# Reading a nanobody interface along a target strand

The surface covered by this nanobody centred on a β-strand of its target, a DUF4166 domain-containing protein from Actinomycetes. It also took in the short helix and loop leading into that strand, parts of nearby strands and loops, and a stretch near the C-terminus of the sequence shown, which may be a single domain of the protein.

Target sequence: MESIRSLIAAAERDSRLPEGADERFTGYGIMGQPFSSGYLLALRRFPTTSVGPGYTAVWMRRPSGSWIMYTDVPAEVSCPRYFGSALESTSVHRIDVAWADDHRFTVDIADDVGLHWEVTLAATPVTRAMSALASALPAKLWGSPAFLRVMGAVAGPALQAGRIGLVGRVPNGQGFRANPKRMWFISGSTATLQGENLGSLRALPVQTRLGDFWIPQRGIFMMGSSRFDAFDPAAHHPLPGPPD

Starting nanobody: QVQLVESGGGLVQAGGSLRLSCAASGRVPPFSVMGWYRQAPGKQRELVAAIATDGRIKYGDFVKGRFTISRGNAKNTVYLQMNSLSVEDTAVYYCAAISPYVFTRNLGREEYYKYWGQGTQVTVSS

A model of the two together, with the target as the first chain:
């Protein structure tokens, strides 16, 4: 069985974008991991994007419901481009992702953020079956909104992750479509924020979302690609970037 | 190395006015937010006023229209006009700023302010 670290190393060496004139991303990350403290963390790593340099981002939801995004590139060419109207804040930081072994890694943001996040991944019969299915399906299907709605409606219960949205609109008004290829469950995780432990793994009382992008109630690590409609300044409203 | 330098503090009689000034020393891009916090003895530090480069302004609830924050013509300069002062306004006033690379909708959340001046004493006598 091909190790997760081997797949990650390959993605970092030779990540390819799907064809198109829209805004496209290829990478991996944690779709969301809720904690008993009420915090939720997510990770996005895109070695290759059509809108700027490759980047890493950490999404954080406070127990109050406020969203924060940390990125290692400017906001206008990373996750805040799409989600910015729903964020309390966004800021640029160094984000260190380090693999301890074939299924375990850490995410660190030092200094004023003080995040230390440890993650352990597991393959299960369910994740193996879903990965095999996602990889076997014709590329044309991943362009169909109707198919993506059905797939999301089936995947949520199958993964015991609440509602999953593979298609819809993000807060800036652009439509999105997801194309997952491989997935694993988070089997264990710890996180501290400025020395404070975020608690055990636990679903939020009410599932959260950013636009039509539903955050899974169970930790899922995913590799694949995503697309956003071409930007239209008459219809779409990104967060302004910092001054030069 | 960037430092925020306050001026304009001092002793004033109740009902009087003071104008505080703050400027950044050194070479730095425009801060996304500049503002003022104050701390009286035995109390927690609290927001007085903040102004963002995009024009958003926030005042502490205790200000009640008595204070006005404004930006100067010079880069990274901010003023606080304080009118109708009372003994309750006696405190150390700190200039504070948020990094150019941070965007926040919450101008009053102290944890976003990473640049701080040494403070200037304002004393209001009865």
């Amino acid at each position: 069985m091909e190790s997760i670290r081997s797949l990650i190393a390959a993605a970092e060496r030779d990540s390819r974008l799907p064809e198109g004139a829209d805004e496209r991303f290829t990478g991996y990350g944690i779709m969301g991991q809720p904690f008993s403290s009420g915090y939720l963390l997510a990770l996005r790593r895109f070695p290759t994007t059509s809108v700027g340099p490759g980047y890493t981002a950490v999404w954080m939801r406070r127990p109050s419901g406020s969203w924060i995004m940390y990125t290692d590139v400017p906001a206008e060419v990373s996750c805040p481009r799409y989600f910015g109207s729903a964020l309390e804040s966004t800021s640029v930081h160094r984000i260190d992702v380090a693999w301890a072994d074939d299924h375990r890694f850490t995410v660190d943001i030092a200094d004023d953020v003080g995040l230390h996040w440890e993650v352990t991944l597991a393959a299960t019969p369910v994740t193996r079956a879903m990965s095999a299915l996602a990889s076997a399906l014709p590329a044309k299907l991943w362009g169909s909104p109707a198919f993506l709605r059905v797939m999301g409606a089936v995947a949520g219960p199958a993964l015991q992750a609440g509602r999953i949205g593979l298609v819809g609109r993000v807060p800036n008004g652009q439509g999105f479509r997801a194309n997952p290829k491989r997935m694993w469950f988070i089997s264990g995780s710890t996180a501290t924020l400025q020395g404070e432990n975020l608690g055990s793994l636990r679903a939020l009382p009410v599932q959260t979302r950013l636009g039509d992008f539903w955050i899974p109630q169970r930790g899922i690590f995913m590799m694949g690609s995503s697309r956003f409609d071409a930007f239209d300044p008459a219809a779409h409203h990104p967060l302004p970037g910092p001054p030069d | 190395q960037v430092q925020l330098v306050e001026s304009g503090g001092g002793l004033v009689q109740a009902g009087g006015s003071l104008r505080l000034s703050c400027a950044a020393s050194g070479r730095v891009p425009p801060f996304s937010v500049m503002g003022w916090y104050r701390q009286a003895p035995g109390k927690q530090r609290e927001l007085v006023a903040a102004i963002a480069t995009d024009g958003r302004i926030k005042y502490g609830d205790f200000v009640k229209g008595r204070f006005t924050i404004s930006r100067g013509n010079a880069k990274n300069t901010v003023y606080l006009q304080m009118n109708s002062l009372s003994v309750e306004d006696t405190a150390v006033y700190y200039c504070a700023a948020i990094s150019p690379y941070v965007f926040t909708r919450n101008l009053g959340r102290e944890e976003y302010y990473k640049y701080w001046g040494q403070g200037t004493q304002v004393t209001v006598s009865s």

All structures and changes in binding described here were computed, not measured. Residues are numbered sequentially along each chain, without an antibody numbering scheme.

The starting binder met the target through CDR3. Its F103 and R105 formed backbone-to-backbone hydrogen bonds with target T90 and E88, its E111 made a salt bridge with target R62, and its Y112 lay against target E88 and S89. Each step below altered the current lead, the best design up to that point, and was compared with it.

## 1. I57->T

Binder I57, in CDR2, had no lasting contact with the target. Predicted binding was essentially unchanged by threonine, and the substitution was not kept. T57 made no steady contact either, so the change in polarity probably lay too far from the interface to matter.

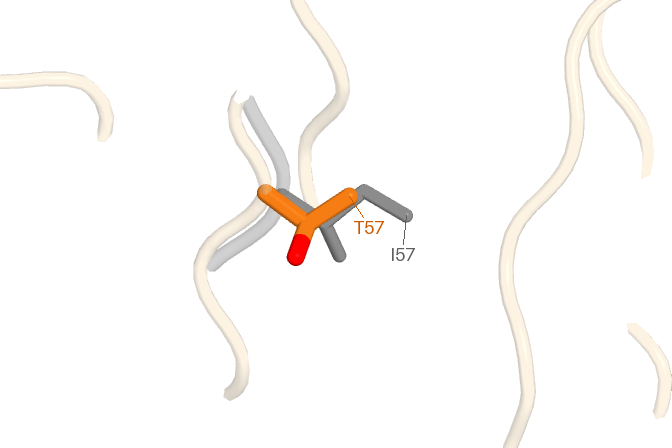
The I57->T site, with no target residue near enough to draw; close-ups show the old side chain in gray, the new one in orange and target residues in blue. These views use one predicted model apiece and draw its polar contacts as dashes; the description keeps to bonds found in a majority of the models.

## 2. Y112->D

Binder Y112, in CDR3, hydrogen-bonded to target R62, E88 and S89 and rested against the latter two. With aspartate, predicted affinity fell, and tyrosine stayed. The variant could not be placed reliably on the target. A short carboxylate would plausibly lose the ring's packing and bring negative charge toward target E88.

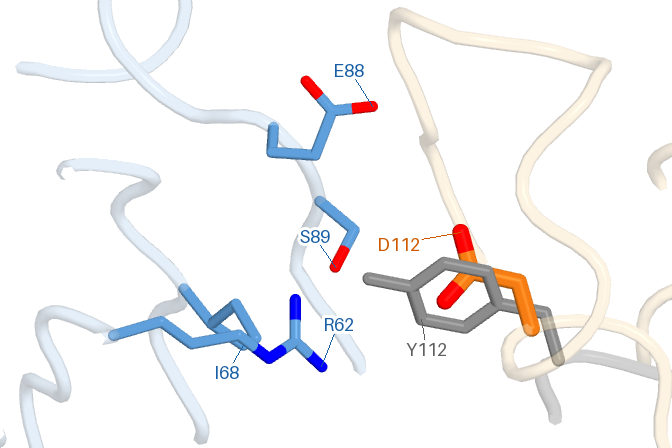
Binder Y112->D beside target R62, I68, E88 and S89.

## 3. Y101->L

Binder Y101, in CDR3, only grazed target strand residues T90, S91 and V92. The leucine variant was a better predicted binder and became the current lead.

L101 packed against target V92 and formed a backbone-to-backbone hydrogen bond with it, while binder R105 lost its packing on target S85. Any gain in backbone bonding was indirect: perhaps removing the bulky ring let the loop settle more comfortably along the strand.

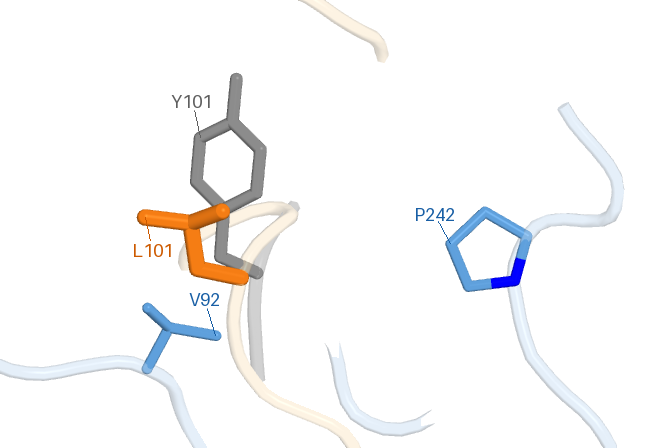
Binder Y101->L with target V92 and P242.

## 4. Y112->L

Leucine replaced the binder tyrosine that bonded to target R62, E88 and S89. The modelled interaction got weaker, so the current lead stood. No dependable binding geometry emerged. Leucine offers hydrophobic bulk but no side-chain hydrogen bonds, which suggested that bulk alone did not satisfy this polar patch.

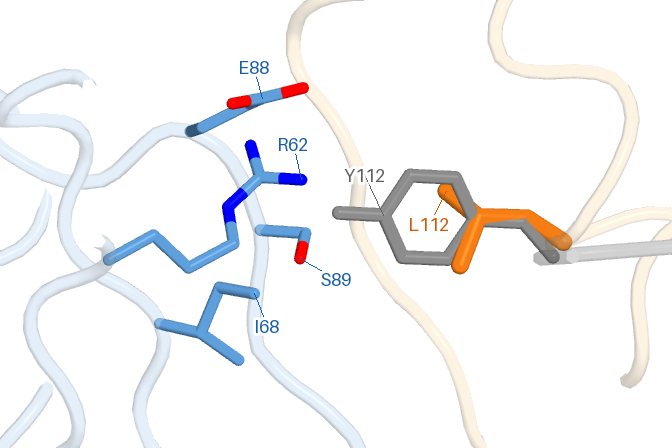
Binder Y112->L near target R62, I68, E88 and S89.

## 5. V102->Y

Binder V102, in CDR3, sat against target S91. Tyrosine here was predicted to be harmful and was not carried forward.

Y102 kept the S91 contact, packed against target H93, and hydrogen-bonded to target H93 and D112. These added contacts did not explain the result. A richer contact pattern can conceal costs, such as strain or the removal of water from polar groups.

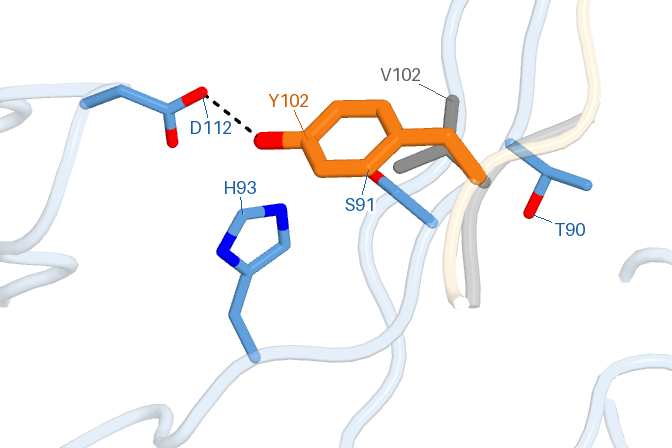
Binder V102->Y with target T90, S91, H93 and D112.

## 6. Y112->F

This substitution removed only the hydroxyl from binder Y112, the hydrogen-bonding partner of target R62, E88 and S89. Predicted affinity fell sharply, and tyrosine was retained. The variant had no reliable placement on the target. Since the ring survived, the likeliest reading was that the hydroxyl's hydrogen bonding helped anchor this part of CDR3.

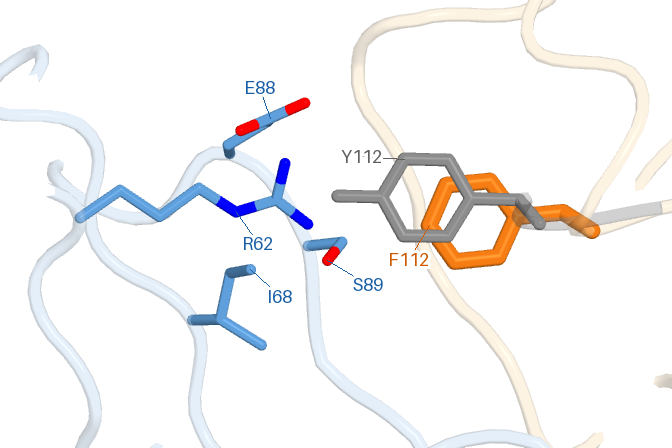
Binder Y112->F alongside target R62, I68, E88 and S89.

## 7. F103->K

In the current lead, binder F103 paired its backbone with target T90 and packed against T90 and the loop residue L239. Lysine made a far poorer predicted binder and was set aside. Its bound arrangement was uncertain. A flexible, charged side chain was probably a poor replacement for a ring covering the nonpolar surface of target L239.

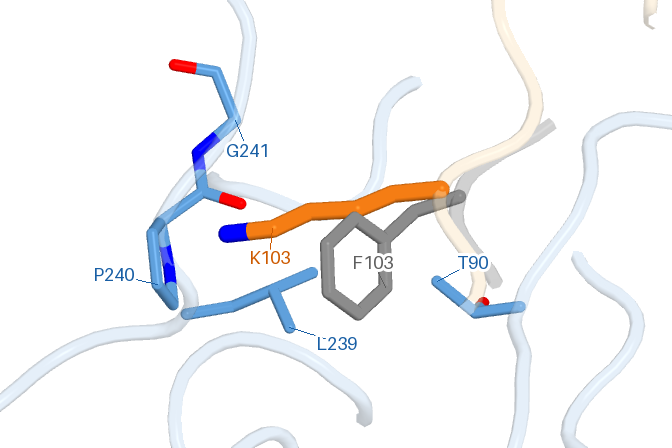
Binder F103->K, laid onto the earlier design's pose, with target T90, L239, P240 and G241.

## 8. R109->T

Binder R109, in CDR3, lay against target R62, bringing like charges together. Threonine was predicted to be harmless but no help, and the current lead stayed.

T109 only brushed target E88. Binder R105 gained contacts with target S85 and E88, while binder T104, N106 and Y112 each lost an interaction with E88. Any relief from charge repulsion may have been offset by this rearrangement.

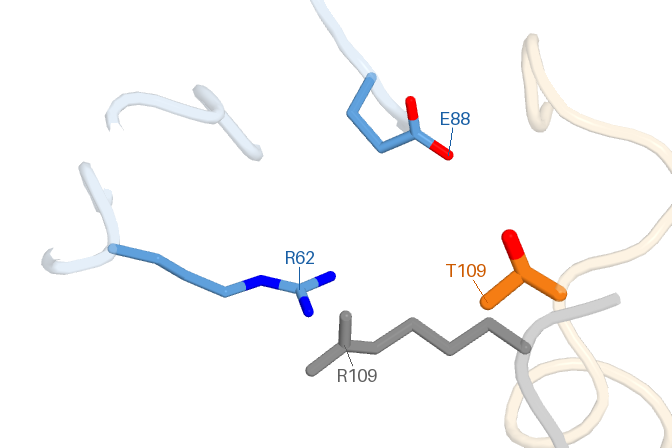
Binder R109->T with target R62 and E88.

## 9. L101->F/R105->Q

Binder L101 packed and backbone-paired with target V92. Binder R105 hydrogen-bonded to the backbone of target G84 and L87, where the helix gave way to a loop, and paired its own backbone with E88. Together the substitutions greatly reduced predicted binding, and neither was kept.

No trustworthy complex was obtained. Glutamine lacks arginine's reach and charge, and phenylalanine restored a ring at position 101, but this step could not divide the blame between them.

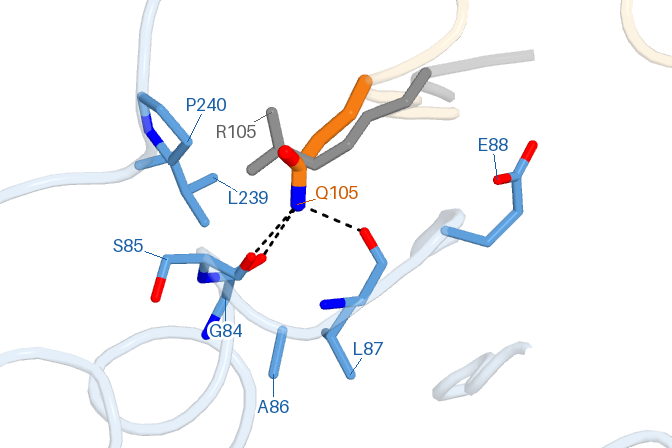
Binder R105->Q with target G84, S85, A86, L87, E88, L239 and P240.

## 10. L101->E

Binder L101, the partner of target V92, was next replaced alone. Predicted affinity held about level with glutamate, so leucine remained.

E101 made only glancing contact with target T90, S91 and V92, and binder K114 lost its packing on target D112. Close contact with V92 therefore seemed dispensable. The gain in step 3 may have owed more to removing tyrosine than to adding leucine.

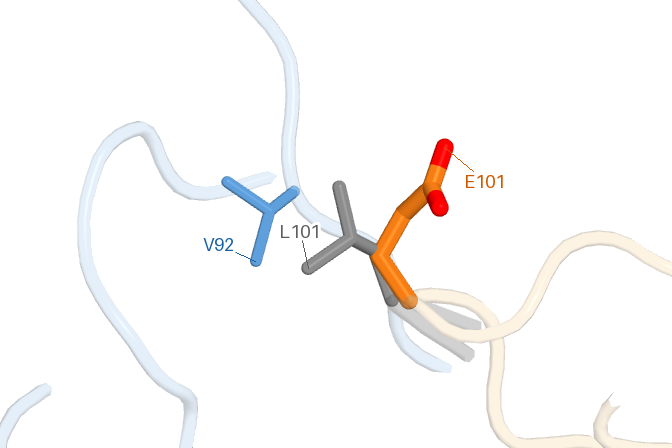
Binder L101->E next to target V92.

## 11. R105->Y

Tyrosine took the place of binder R105, which bonded to the backbone of target G84, L87 and E88. The modelled interaction got much weaker, and arginine stayed. The variant's position on the target was unresolved. Helix ends expose carbonyl oxygens that suit arginine's positive, hydrogen-donating tip, and a rigid, neutral phenol probably could not serve them as well.

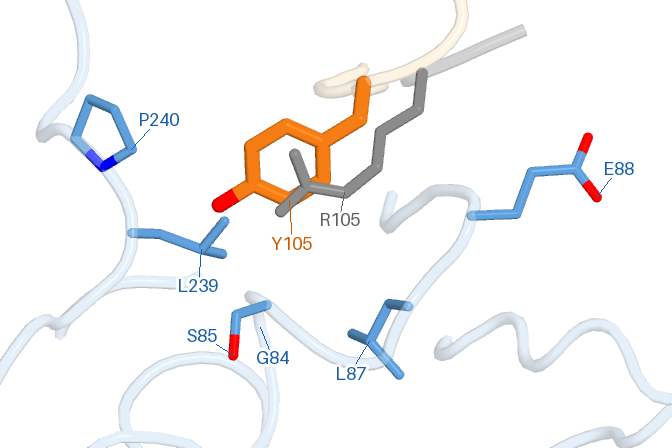
Binder R105->Y among target G84, S85, L87, E88, L239 and P240.

## 12. Y112->A

Alanine removed both ring and hydroxyl from binder Y112, which contacted target R62, E88 and S89. This was predicted to be very harmful and was discarded.

Again no reliable complex emerged. All four replacements lacked a hydroxyl held out on a ring, consistent with a need for that combination. The contacts did not explain why alanine and phenylalanine fared worse than aspartate and leucine.

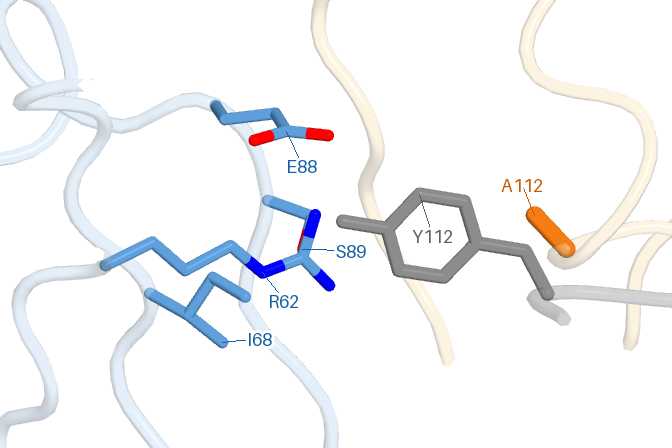
Binder Y112->A with target R62, I68, E88 and S89.

## 13. F103->W

Binder F103 lay against target T90 and L239, with its backbone bonded to T90. Predicted affinity rose with tryptophan, and this variant became the current lead.

W103 preserved those contacts and extended its packing to target L87 and S89, so the larger ring probably filled the space between strand and loops more fully. Elsewhere, binder D54 met target P240, and binder R105 gained contacts with target S85 and E88. The improvement came despite the loss of binder Y112's hydrogen bond to target R62 and of packing by binder N106 and K114.

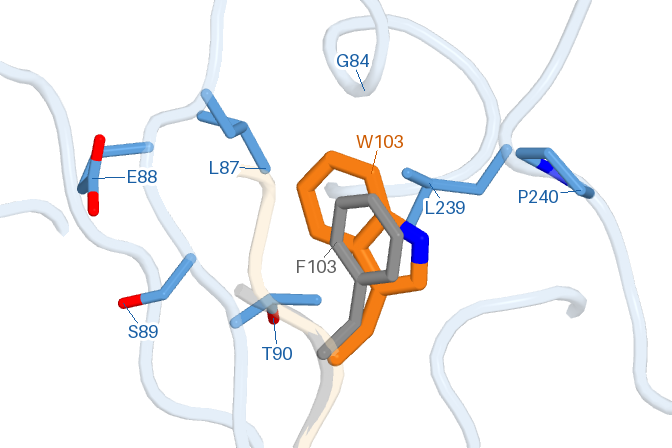
Binder F103->W with target G84, L87, E88, S89, T90, L239 and P240.

## 14. R105->I

Binder R105 now bonded to the backbone of target G84, S85, L87 and E88 and also leaned on E88. Isoleucine greatly reduced predicted binding and was rejected. The variant could not be positioned with confidence. As in step 11, the likely cause was the loss of a long, charged hydrogen-bond donor at the helix end.

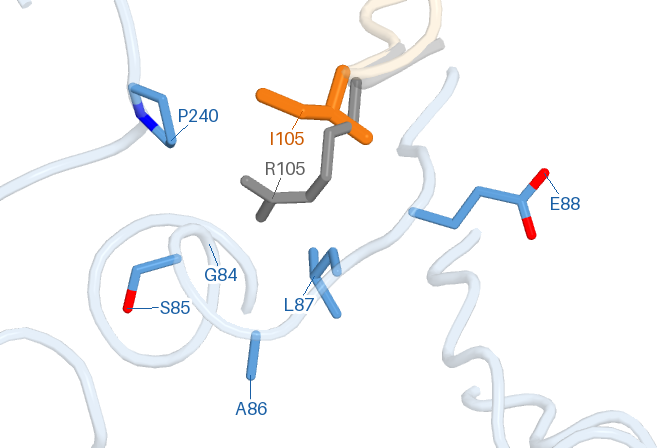
Binder R105->I near target G84, S85, A86, L87, E88 and P240.

## 15. V102->L

Binder V102, resting on target S91, was enlarged to leucine. The modelled interaction was about as strong as before, and valine stayed.

L102 touched the same serine. Binder K114 regained its packing on target D112, while binder R105 lost its bond to target G84. The extra carbon apparently found little additional surface to cover.

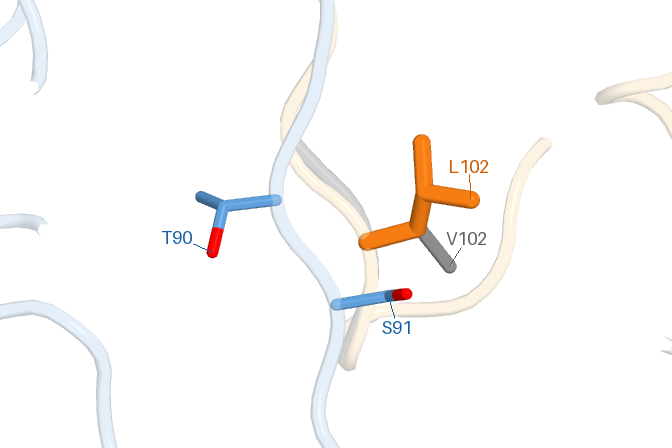
Binder V102->L beside target T90 and S91.

## 16. R109->L

Binder R109 still sat near the positive target R62, but now also formed a salt bridge with target E88. Leucine improved predicted binding and entered the current lead.

L109 packed against target E88. Binder T104 lost its hydrogen bond to that residue's backbone, and binder E111 came near its negative charge. Threonine had also removed the repulsion with R62, without benefit, so leucine's packing may have made the difference, although the two were tried in different leads.

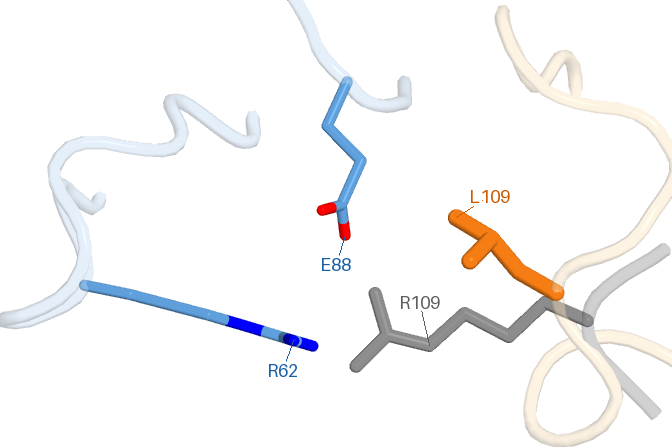
Binder R109->L with target R62 and E88.

## 17. V102->Y/T104->V

In CDR3, binder V102 and T104 lay against target S91 and S89, respectively. The pair of substitutions was predicted to be helpful, and both were kept.

Y102 packed against target S91 and H93 and hydrogen-bonded to target D112, while V104 maintained the S89 contact. Because T104 had already lost its hydrogen bond, a similarly shaped nonpolar residue may have suited the site. Yet V102->Y alone had reduced predicted binding in step 5. The reversal could reflect V104, the intervening substitutions or their combination, so neither member of the pair could be credited alone.

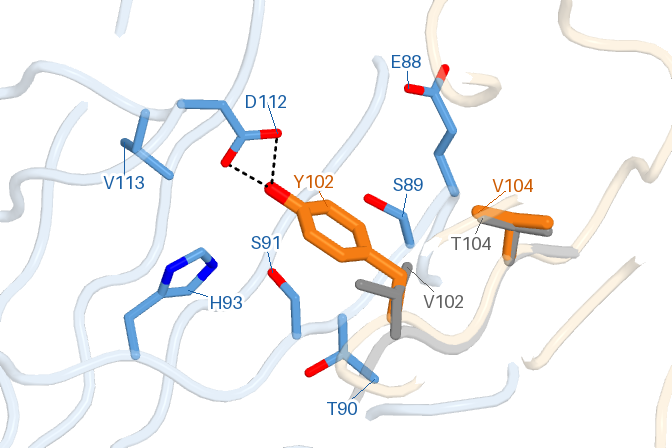
Binder V102->Y/T104->V with target E88, S89, T90, S91, H93, D112 and V113.

## The best design in the series

The lead after step 17 was the best overall and a far better predicted binder than the start. It carried Y101->L/V102->Y/F103->W/T104->V/R109->L, all in CDR3, and its interface was modelled with confidence.

Final nanobody: QVQLVESGGGLVQAGGSLRLSCAASGRVPPFSVMGWYRQAPGKQRELVAAIATDGRIKYGDFVKGRFTISRGNAKNTVYLQMNSLSVEDTAVYYCAAISPLYWVRNLGLEEYYKYWGQGTQVTVSS

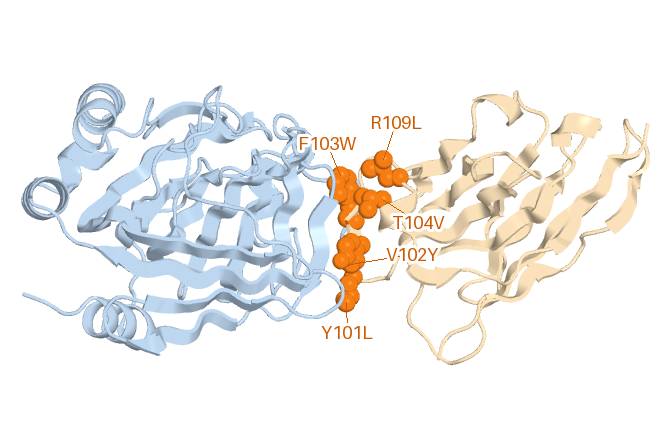
The whole final complex, with the target in pale blue, the binder in pale orange and side chains that differ from the start as orange spheres.

## What this target wants from a binder

The predictions favored a CDR3 running along the target strand, with the backbone of binder positions 101, 103 and 105 paired to target V92, T90 and E88. Three binder side chains appeared to carry the interface. Position 103 favored a large aromatic, with tryptophan the best tried, between the strand and target L239 and P240. Position 105 favored arginine, reaching the backbone at the helix end. Position 112 favored tyrosine, hydroxyl included, against target E88 and S89.

Other binder positions allowed more choice. Leucine did better than tyrosine at 101, with glutamate about equal to leucine, and leucine did better than arginine at 109. Tyrosine at 102 and valine at 104 were supported only as a pair in the late lead.

The predictions argued against lysine at binder position 103 and against every tested replacement of R105 or Y112, even one as conservative as Y112->F.